Antibody Fv design against the SOS-response transcriptional repressor

A phenylalanine exposed on a helix marks this site on the SOS-response transcriptional repressor, offering the third VH loop an aromatic surface amid polar and charged neighbours. All structures here are computed rather than measured, and the effect of each replacement is inferred from how a prediction model scores the interface.

Target: MPYLNLKGEMAKRNVHIEDISKLLDLHRNSVANKINGKSSFSISEAFKIRNAFFAGEDIEYLFKKE

Starting Fv: VH: QVQLVQSGAEVKKPGSSVKVSCKASGGEKDVGYFSWVRQAPGQGLEWMGWINQFRGAPNYAQKFQGRVIITADESSNTAYMELNSLKSEDTAVYYCAKEGLIVVSTSGNYYEVLKIIWGQGTMVTVSS VL: DIVLTQTPLSLPVSLGDQASISCRSSQSVLTSSGSDRLHWYLQKPGQSPKLLIYKASNRASGVPDRFSGSGSGTDFTLKISRVEAEDLGVYFCSQGLTSTPITFGAGTKLELK

Modelled complex:
């Protein structure tokens, strides 16, 4: 299953797949696949996302898989 | 090492505006948030708002809604705070701050270390 | 908004004393991941705040081990085991920094008797 906490925090802060796509220099489809659990974010990618858009949140919380 | 450098001190008259800059240099360019906090002489700290430089949408403390404009220029890694309709009560040191997690790796594991960096402060004096 | 109440507001000490400072939050600052979003700063005269303790109990980089933080939820304590001259200044707690309304305690002035 997807990164549900990440999706929830994206919705709260109006962070869109395009924002993460631009940040990571990845195609939108690749980011969508990662968010939906079809592939994984690397540790480096997780820290970039957290620092860019989710200051104040823990990595473990954001990238918890269900 | 991340460093936040703010614009110099300002003396302003009541009713005018001030714009303070905060340039981040060194460290990770992917840290998105700038916070603005002020401190009147002999008083505590008061949060004014933040901006995410990649999204450009600020969030303001209710007390300052309508008087503060926070902007960012991603290309120069600089944030700005403009406070309008100045009163003598706005005399304060204005700080910017950034927050980021740093990875410290070990054999197959990592530790996260929180860093919170403050600018040197900008004194704004409002007097007639 | 979350209100942070610090006690005492002034703490006179002699060098070598233990010092203890309390911060109480009007609402829990404990996140669902089990971390408390409560931080401690020292501000010396004419300087910007410096982070001492983050997430209630973690010492920031370069902070001596005589500083310790404890507590969870709503009640938090900063302790200094043996006060040194460089420890004098104003201590304050905060919750949050960059993603939600941020609040600060009023501060505790640690000063010589």
């Amino acid at each position: 299953m997807p990164y549900l906490n990440l999706k929830g925090e994206m919705a709260k802060r109006n962070v869109h797949i395009e924002d993460i796509s631009k940040l990571l220099d990845l195609h939108r489809n690749s980011v969508a696949n990662k968010i939906n659990g079809k592939s994984s974010f690397s540790i480096s990618e997780a820290f970039k996302i957290r620092n860019a858009f989710f200051a104040g949140e823990d990595i473990e919380y954001l990238f918890k898989k269900e | 090492q991340v460093q936040l450098v703010q614009s110099g001190a300002e003396v302003k008259k009541p009713g005018s505006s001030v714009k303070v800059s905060c340039k981040a240099s060194g460290g990770e360019k992917d840290v998105g948030y700038f916070s603005w906090v002020r401190q009147a002489p002999g008083q505590g700290l008061e949060w004014m708002g933040w901006i995410n430089q990649f999204r450009g949408a600020p969030n303001y403390a209710q007390k300052f809604q309508g008087r503060v404009i926070i902007t960012a220029d991603e290309s120069s890694n600089t944030a700005y705070m403009e406070l309008n309709s100045l009163k003598s009560e706005d005399t304060a040191v204005y700080y910017c701050a950034k927050e980021g997690l740093i990875v410290v790796s070990t054999s197959g594991n990592y530790y996260e270390v929180l860093k919170i960096i403050w600018g040197q402060g900008t004194m704004v004096t409002v007097s007639s | 908004d979350i209100v942070l109440t610090q006690t005492p507001l002034s703490l006179p000490v002699s060098l070598g004393d233990q010092a203890s400072i309390s911060c109480r939050s009007s609402q829990s600052v404990l996140t669902s991941s089990g971390s408390d979003r409560l931080h401690w700063y020292l501000q010396k005269p004419g300087q910007s705040p410096k982070l001492l303790i983050y997430k209630a109990s973690n010492r920031a980089s370069g902070v001596p081990d005589r500083f310790s933080g404890s507590g969870s939820g709503t009640d938090f304590t900063l302790k200094i085991s043996r006060v040194e001259a460089e420890d004098l200044g104003v201590y304050f707690c905060s919750q949050g920094l960059t993603s939600t309304p941020i609040t600060f305690g009023a501060g505790t002035k640690l000063e010589l008797k």

Numbering runs sequentially along each chain. Binder residues are marked VH or VL, and unmarked residues belong to the target. Each trial is made from and compared with the reference, the best design so far.

Trial 1 combines VH p.Asp30Ile, p.Tyr33Leu and p.Glu112Ala with VL p.Thr98Asp. The old residues touch, respectively, Lys48 and Ala52, Phe53 and Ala55, Phe47 and Ile59, and Ala55. Predicted affinity falls sharply. The model cannot place the variant reliably, and no single replacement can be blamed.

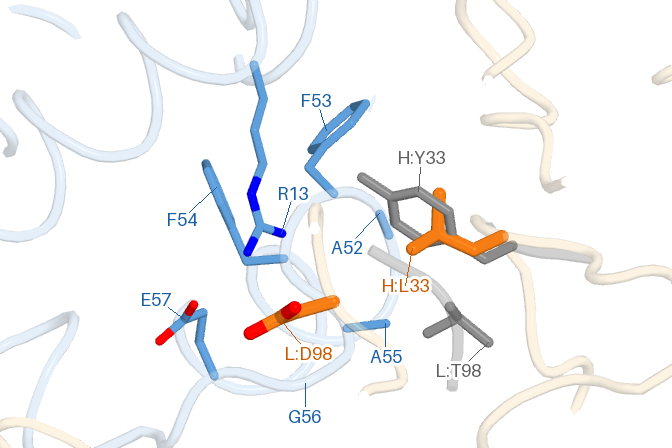
VL p.Thr98Asp and VH p.Tyr33Leu are overlaid on the reference pose near Phe53 and Ala55, with old side chains gray, new ones orange and target residues blue. Dashes in these pictures mark polar contacts in a single prediction; the discussion ignores those that don't recur across predictions.

Trial 2 makes VH p.Val31Tyr in the first loop, where valine rests against Asn51. Predicted affinity rises, and this becomes the reference. Tyrosine keeps the contact, and VH Leu101 now reaches Ile59. The broad ring may cover the asparagine's flat amide better than a short, branched side chain does.

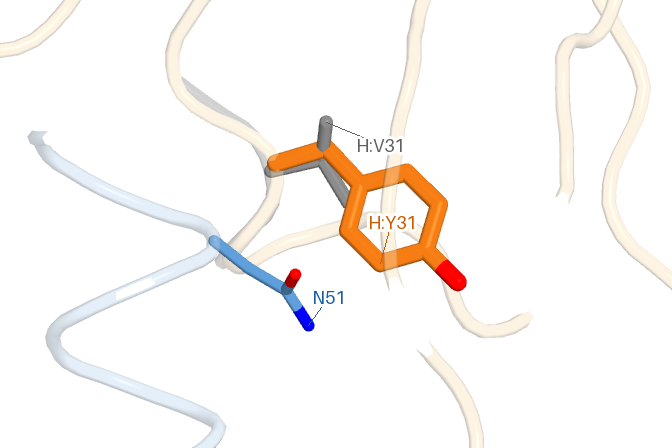
VH p.Val31Tyr is shown beside Asn51.

Trial 3 brings together VH p.Tyr33Thr, p.Leu101Gln and p.Ile102Leu with VL p.Arg37Met. VH Tyr33 hydrogen-bonds to the Phe53 backbone, VH Leu101 lies against Phe47, Arg50 and Ile59, and VH Ile102 grazes Phe47. VL Arg37 bonds to the Gly56 backbone and pairs with Glu57. The variant is far inferior by the score. No dependable pose emerges, perhaps because polar anchors and nonpolar packing are disturbed together.

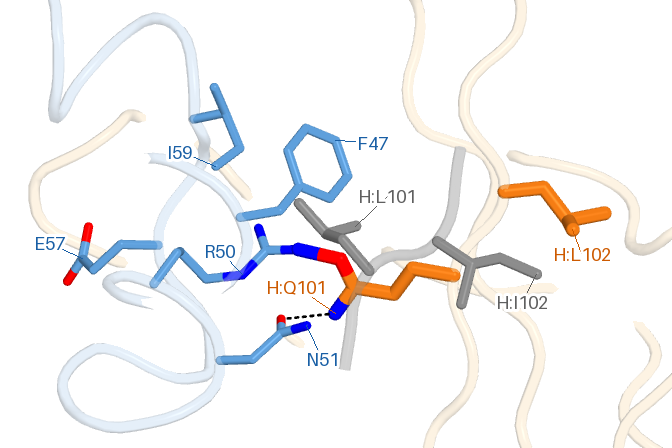
VH p.Leu101Gln and p.Ile102Leu are shown near Phe47, Arg50 and Ile59.

Trial 4 makes VH p.Asp30Asn, p.Gly32Ser, p.Ile102Leu and p.Tyr110Phe. The first two positions form main-chain hydrogen bonds with Ala52 and Asn51, respectively, while the others brush Phe47 and Ile43. The predicted effect is strongly negative. VH Asn30 keeps its bond and VH Phe110 settles against Ile43, but VH Ser32 touches Ala52 instead of bonding to Asn51, and VL Arg37 loses Gly56. Close backbone pairing may require glycine, although that replacement is not isolated.

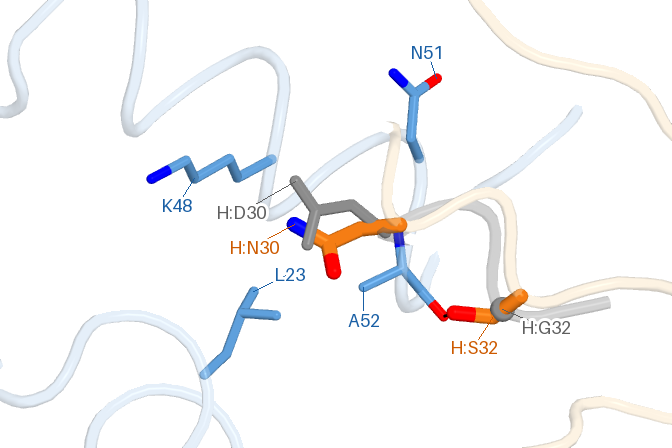
VH p.Asp30Asn and p.Gly32Ser are shown with Lys48, Asn51 and Ala52.

Trial 5 is VH p.Tyr33Phe alone. The tyrosine lies against Phe53 and Ala55, with its hydroxyl bonded to the Phe53 backbone. By the model, the variant is much less likely to bind. It has no trustworthy placement, and since only the hydroxyl is removed, that hydrogen bond appears central to positioning the Fv.

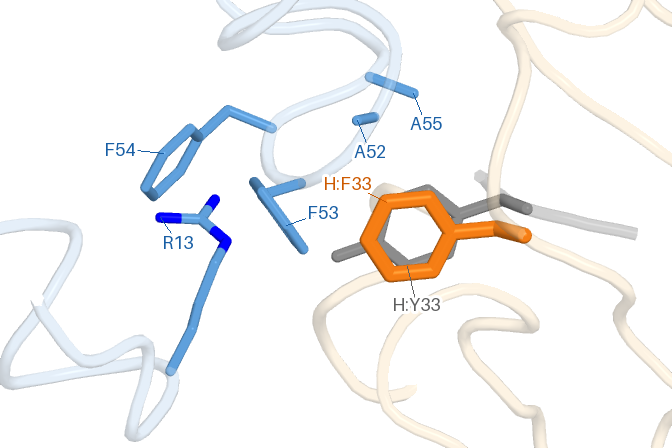
VH p.Tyr33Phe is shown near Phe53 and Ala55.

Trial 6 introduces VH p.Gly100Leu in the third loop, where glycine only skims Arg50 and Asn51. Predicted affinity decreases. Leucine makes no firmer contact. VH Asp30 trades Lys48 for Leu23 and VH Glu74 pairs with Lys22, while VH Glu99 loses Ala55, suggesting that the bulk nudges the binder out of position.

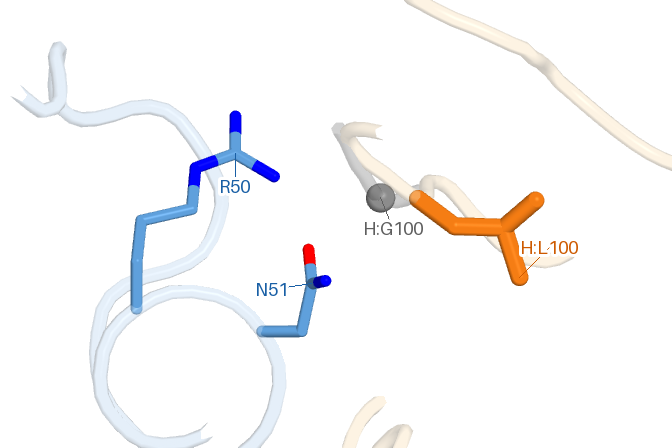
VH p.Gly100Leu is shown beside Arg50 and Asn51.

Trial 7 joins VH p.Leu101Ala and p.Val103Leu to VL p.Ser32Arg and p.Ser99Ile. Both old VH residues touch Phe47, and VH Leu101 also meets Arg50 and Ile59 and bonds to Asn51 through its backbone. VL Ser32 grazes Tyr61, and VL Ser99 has no consistent partner. The variant is superior by the score, and all four replacements enter the reference.

VH Ala101 gives up Ile59 but keeps the rest, VH Leu103 stays on Phe47, and VL Ile99 adds contacts with Arg13 and Ala55. VH Arg55 also gains Val15, and VH Glu112 bonds to the Ile59 backbone. Closer seating and added nonpolar contact may outweigh the placement of VL Arg32 near the similarly charged Lys12, but the credit cannot be divided.

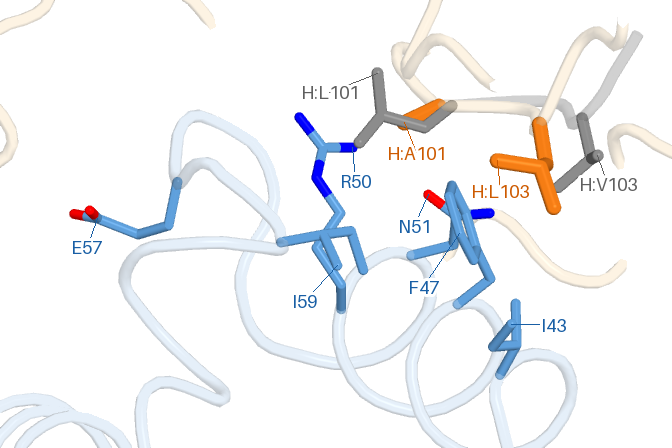
VH p.Leu101Ala and p.Val103Leu are shown around Phe47 and Arg50.

Trial 8 tests VH p.Phe54Trp, p.Ala101Asn and p.Leu103Gln with VL p.Arg37Phe. VH Phe54 covers Ala52 and Phe53, the other two VH residues flank Phe47, and VL Arg37 holds Gly56 and Glu57. Predicted affinity falls steeply. The tryptophan extends to Lys22 and Leu23, the asparagine leaves Phe47 and bonds to the Gly56 backbone, and VL Phe37 offers only nonpolar contact. The VH Gly32 bond to Asn51 and the VH Glu99 salt bridge to Arg50 disappear, so the new contacts probably come at the expense of better ones.

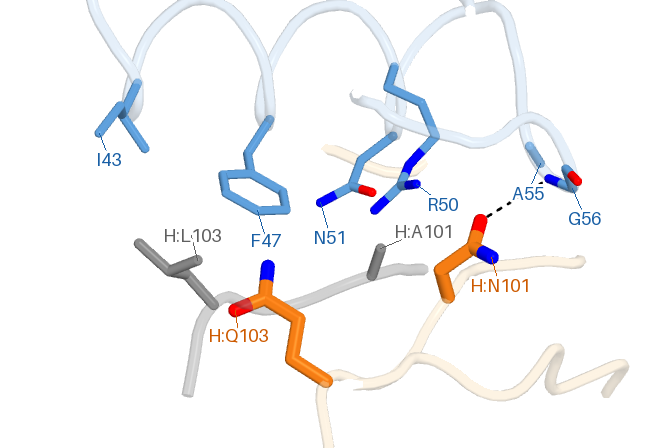
VH p.Ala101Asn and p.Leu103Gln are shown near Phe47, Arg50 and Gly56.

Trial 9 makes VH p.Arg55Phe in the second loop. The arginine pairs with Asp19, bonds to the Asn14 backbone and leans on Val15 and Phe53. The result is far inferior by the score. Phenylalanine only brushes Phe53, VH Tyr33 loses its packing there, and VH Glu99 parts from Arg50 and Ala55. A ring supplies neither charge nor hydrogen bonds, and their loss seems to loosen the wider interface.

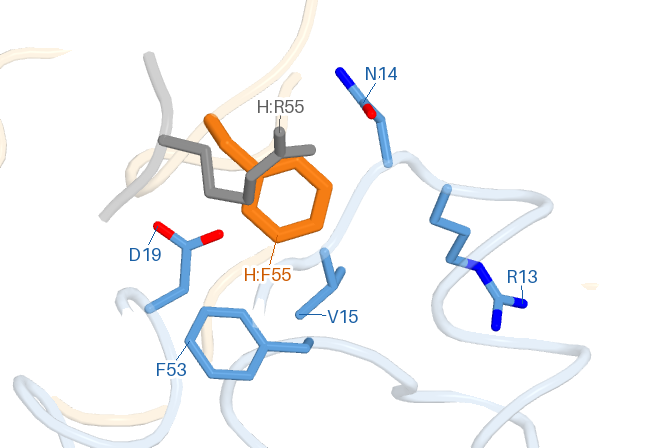
VH p.Arg55Phe is shown with Asn14, Val15, Asp19 and Phe53.

Trial 10 repeats VH p.Gly100Leu on the current reference, where glycine still sits at the fringe of Arg50 and Asn51. This time predicted affinity decreases greatly. Leucine again adds little, VH Asp30 meets Leu23, VH Glu99 loses Ala55, and VH Arg55 loses Val15. The glycine probably provides space or a backbone shape that its neighbours need.

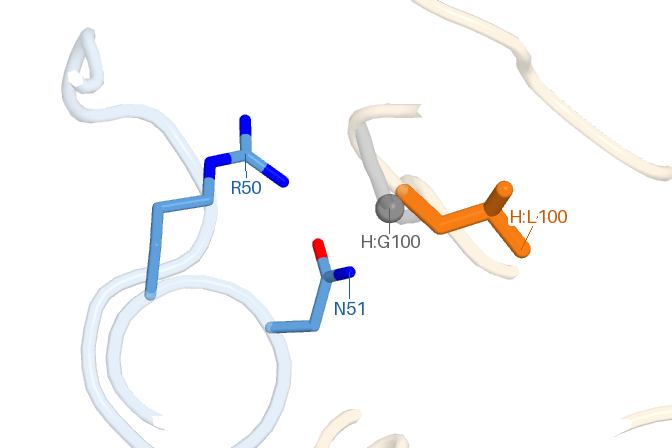
VH p.Gly100Leu is shown next to Arg50 and Asn51.

Trial 11 combines VH p.Tyr31Thr, p.Tyr33Asp and p.Leu114Val with VL p.Lys55Met. The tyrosines contact Asn51 and Phe53, respectively, VH Leu114 grazes Arg50, and VL Lys55 forms a salt bridge with Asp58. The model rates binding as far less likely and finds no convincing arrangement. Losing VH Tyr33 could be enough, so little can be said of the other replacements.

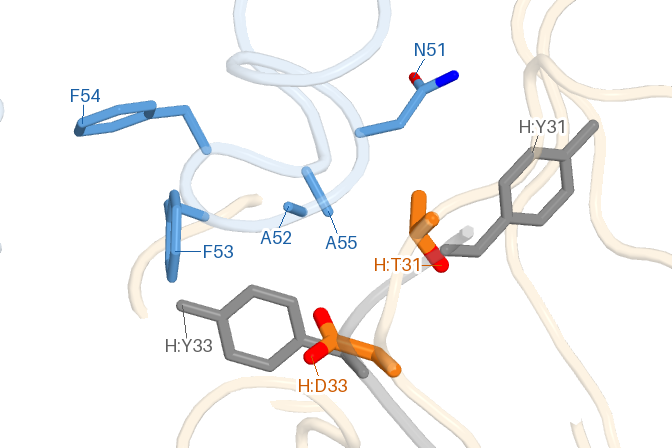
VH p.Tyr33Asp and p.Tyr31Thr are shown near Asn51, Phe53 and Ala55.

Trial 12 makes VH p.Arg55Glu with VL p.Ser33Ala, p.Ser35Arg and p.Thr98Asn. The arginine pairs with Asp19, both serines hydrogen-bond to Asp58, and the threonine touches Ala55. The predicted effect is heavily negative. The Fv shifts, leaving VH Glu55 near Lys48 and Asn51 and VL Arg35 paired with Glu60, while the VH Gly32 and VH Tyr33 hydrogen bonds break. Repulsion from Asp19 and loss of the serine hydroxyls may both contribute.

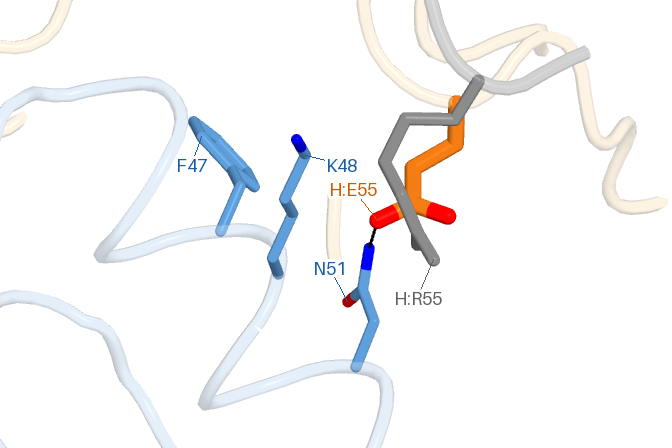
VH p.Arg55Glu is shown near Phe47, Lys48 and Asn51, with the reference overlaid on the variant's pose.

Trial 13 is VH p.Val113Glu, at a third-loop position with no regular target contact. Predicted affinity is essentially unchanged, and the reference stays. Glutamate finds no partner either, which probably explains why its charge is tolerated, although VH Arg55 slips off Val15.

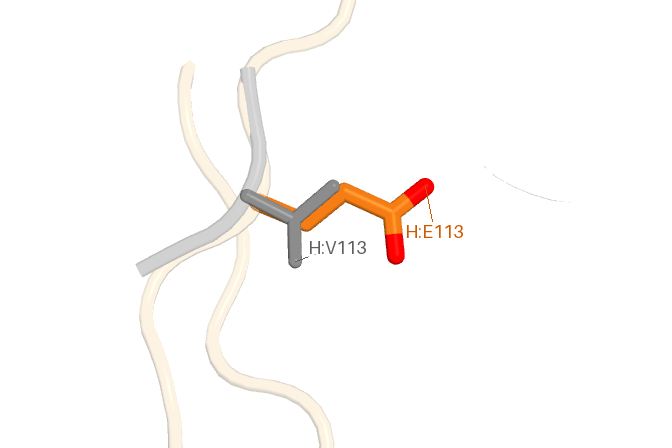
VH p.Val113Glu is shown with no target residue close enough to draw.

Trial 14 makes VH p.Tyr33Val, replacing the residue that bonds to Phe53 and lies against Ala55. Predicted affinity falls a long way, and the model settles on no reliable complex. Valine has neither reach nor a hydroxyl. Together with the other replacements here, this suggests that the position needs a hydrogen-bond donor held at the length of a tyrosine.

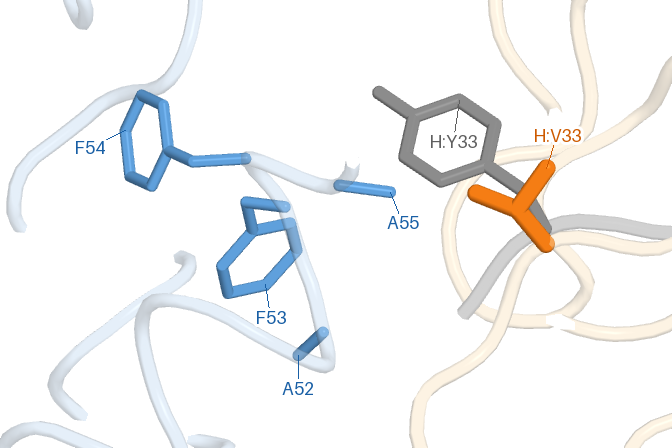
VH p.Tyr33Val is overlaid on the reference pose near Phe53 and Ala55.

Trial 15 makes VH p.Asp30Ser, p.Tyr31Ile, p.Gly32Trp and p.Arg55Gly. VH Asp30 now only skims Asn51 and Ala52, the next two residues engage Asn51, and the arginine holds Asn14 and Asp19. By the score, the variant is greatly inferior. Its placement is uncertain, plausibly because tryptophan crowds the backbone pairing while the arginine anchor is removed.

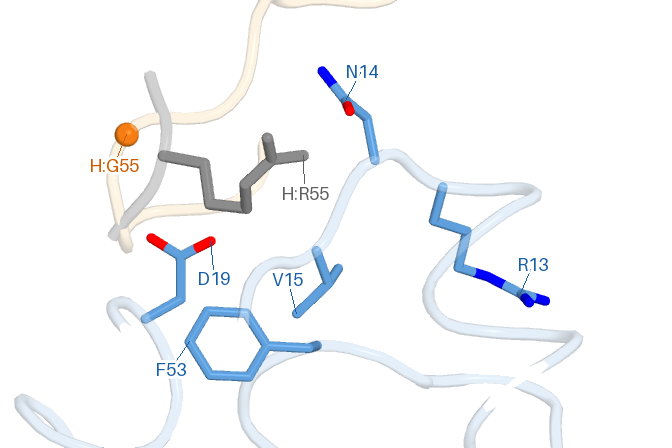
VH p.Arg55Gly is overlaid on the reference pose near Asn14, Val15 and Asp19.

Trial 16 is VL p.Thr98Ser in the third loop, where threonine rests on Ala55. The predicted effect is neutral, and the replacement is not kept. Serine hydrogen-bonds to Arg13 and the Ala55 backbone, which may simply balance the lost packing.

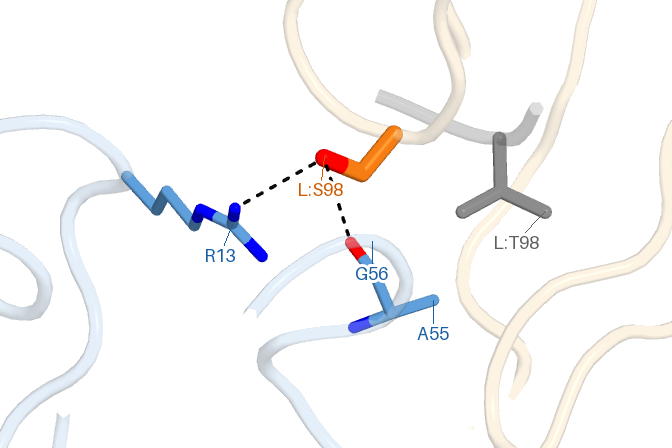
VL p.Thr98Ser is shown with Arg13, Ala55 and Gly56.

The best design is that of trial 7, carrying VH p.Val31Tyr, p.Leu101Ala and p.Val103Leu with VL p.Ser32Arg and p.Ser99Ile. It has a confidently modelled interface and is far superior to the start by the score.

Final Fv: VH: QVQLVQSGAEVKKPGSSVKVSCKASGGEKDYGYFSWVRQAPGQGLEWMGWINQFRGAPNYAQKFQGRVIITADESSNTAYMELNSLKSEDTAVYYCAKEGAILVSTSGNYYEVLKIIWGQGTMVTVSS VL: DIVLTQTPLSLPVSLGDQASISCRSSQSVLTRSGSDRLHWYLQKPGQSPKLLIYKASNRASGVPDRFSGSGSGTDFTLKISRVEAEDLGVYFCSQGLTITPITFGAGTKLELK

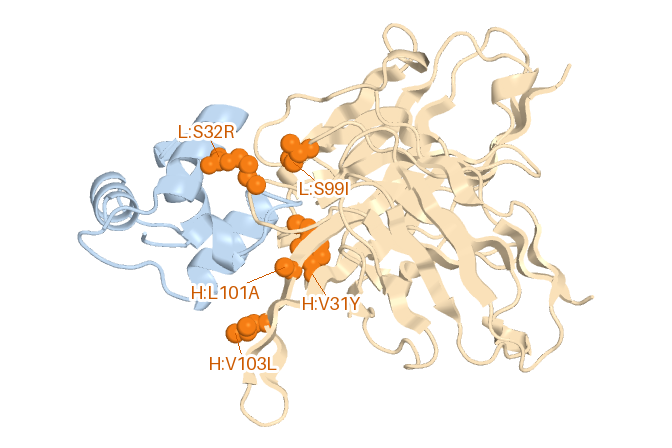
The final complex is shown with the target pale blue, the binder pale orange and side chains that differ from the start as orange spheres.

The predictions favor a binder that hydrogen-bonds to the target backbone around Asn51 to Phe53. The clearest requirements are tyrosine at VH 33, arginine at VH 55 facing Asn14 and Asp19, and glycine rather than leucine at VH 100. Tyrosine is preferred to valine at VH 31, and glycine at VH 32 appears worth preserving.

With support only from combined replacements, the predictions also favor nonpolar residues at VH 101 and 103 against Phe47, and at VL 99 against Arg13 and Ala55. The best design meets Arg50 with VH Glu99, and the acidic Glu57 and Asp58 with VL Arg37, VL Lys55 and the hydroxyls of VL Ser33 and Ser35. VH 113 tolerates glutamate and VL 98 serine. The changes to avoid are removing the VH Tyr33 hydroxyl, stripping or reversing the charge at VH 55, and adding bulk at the two glycines.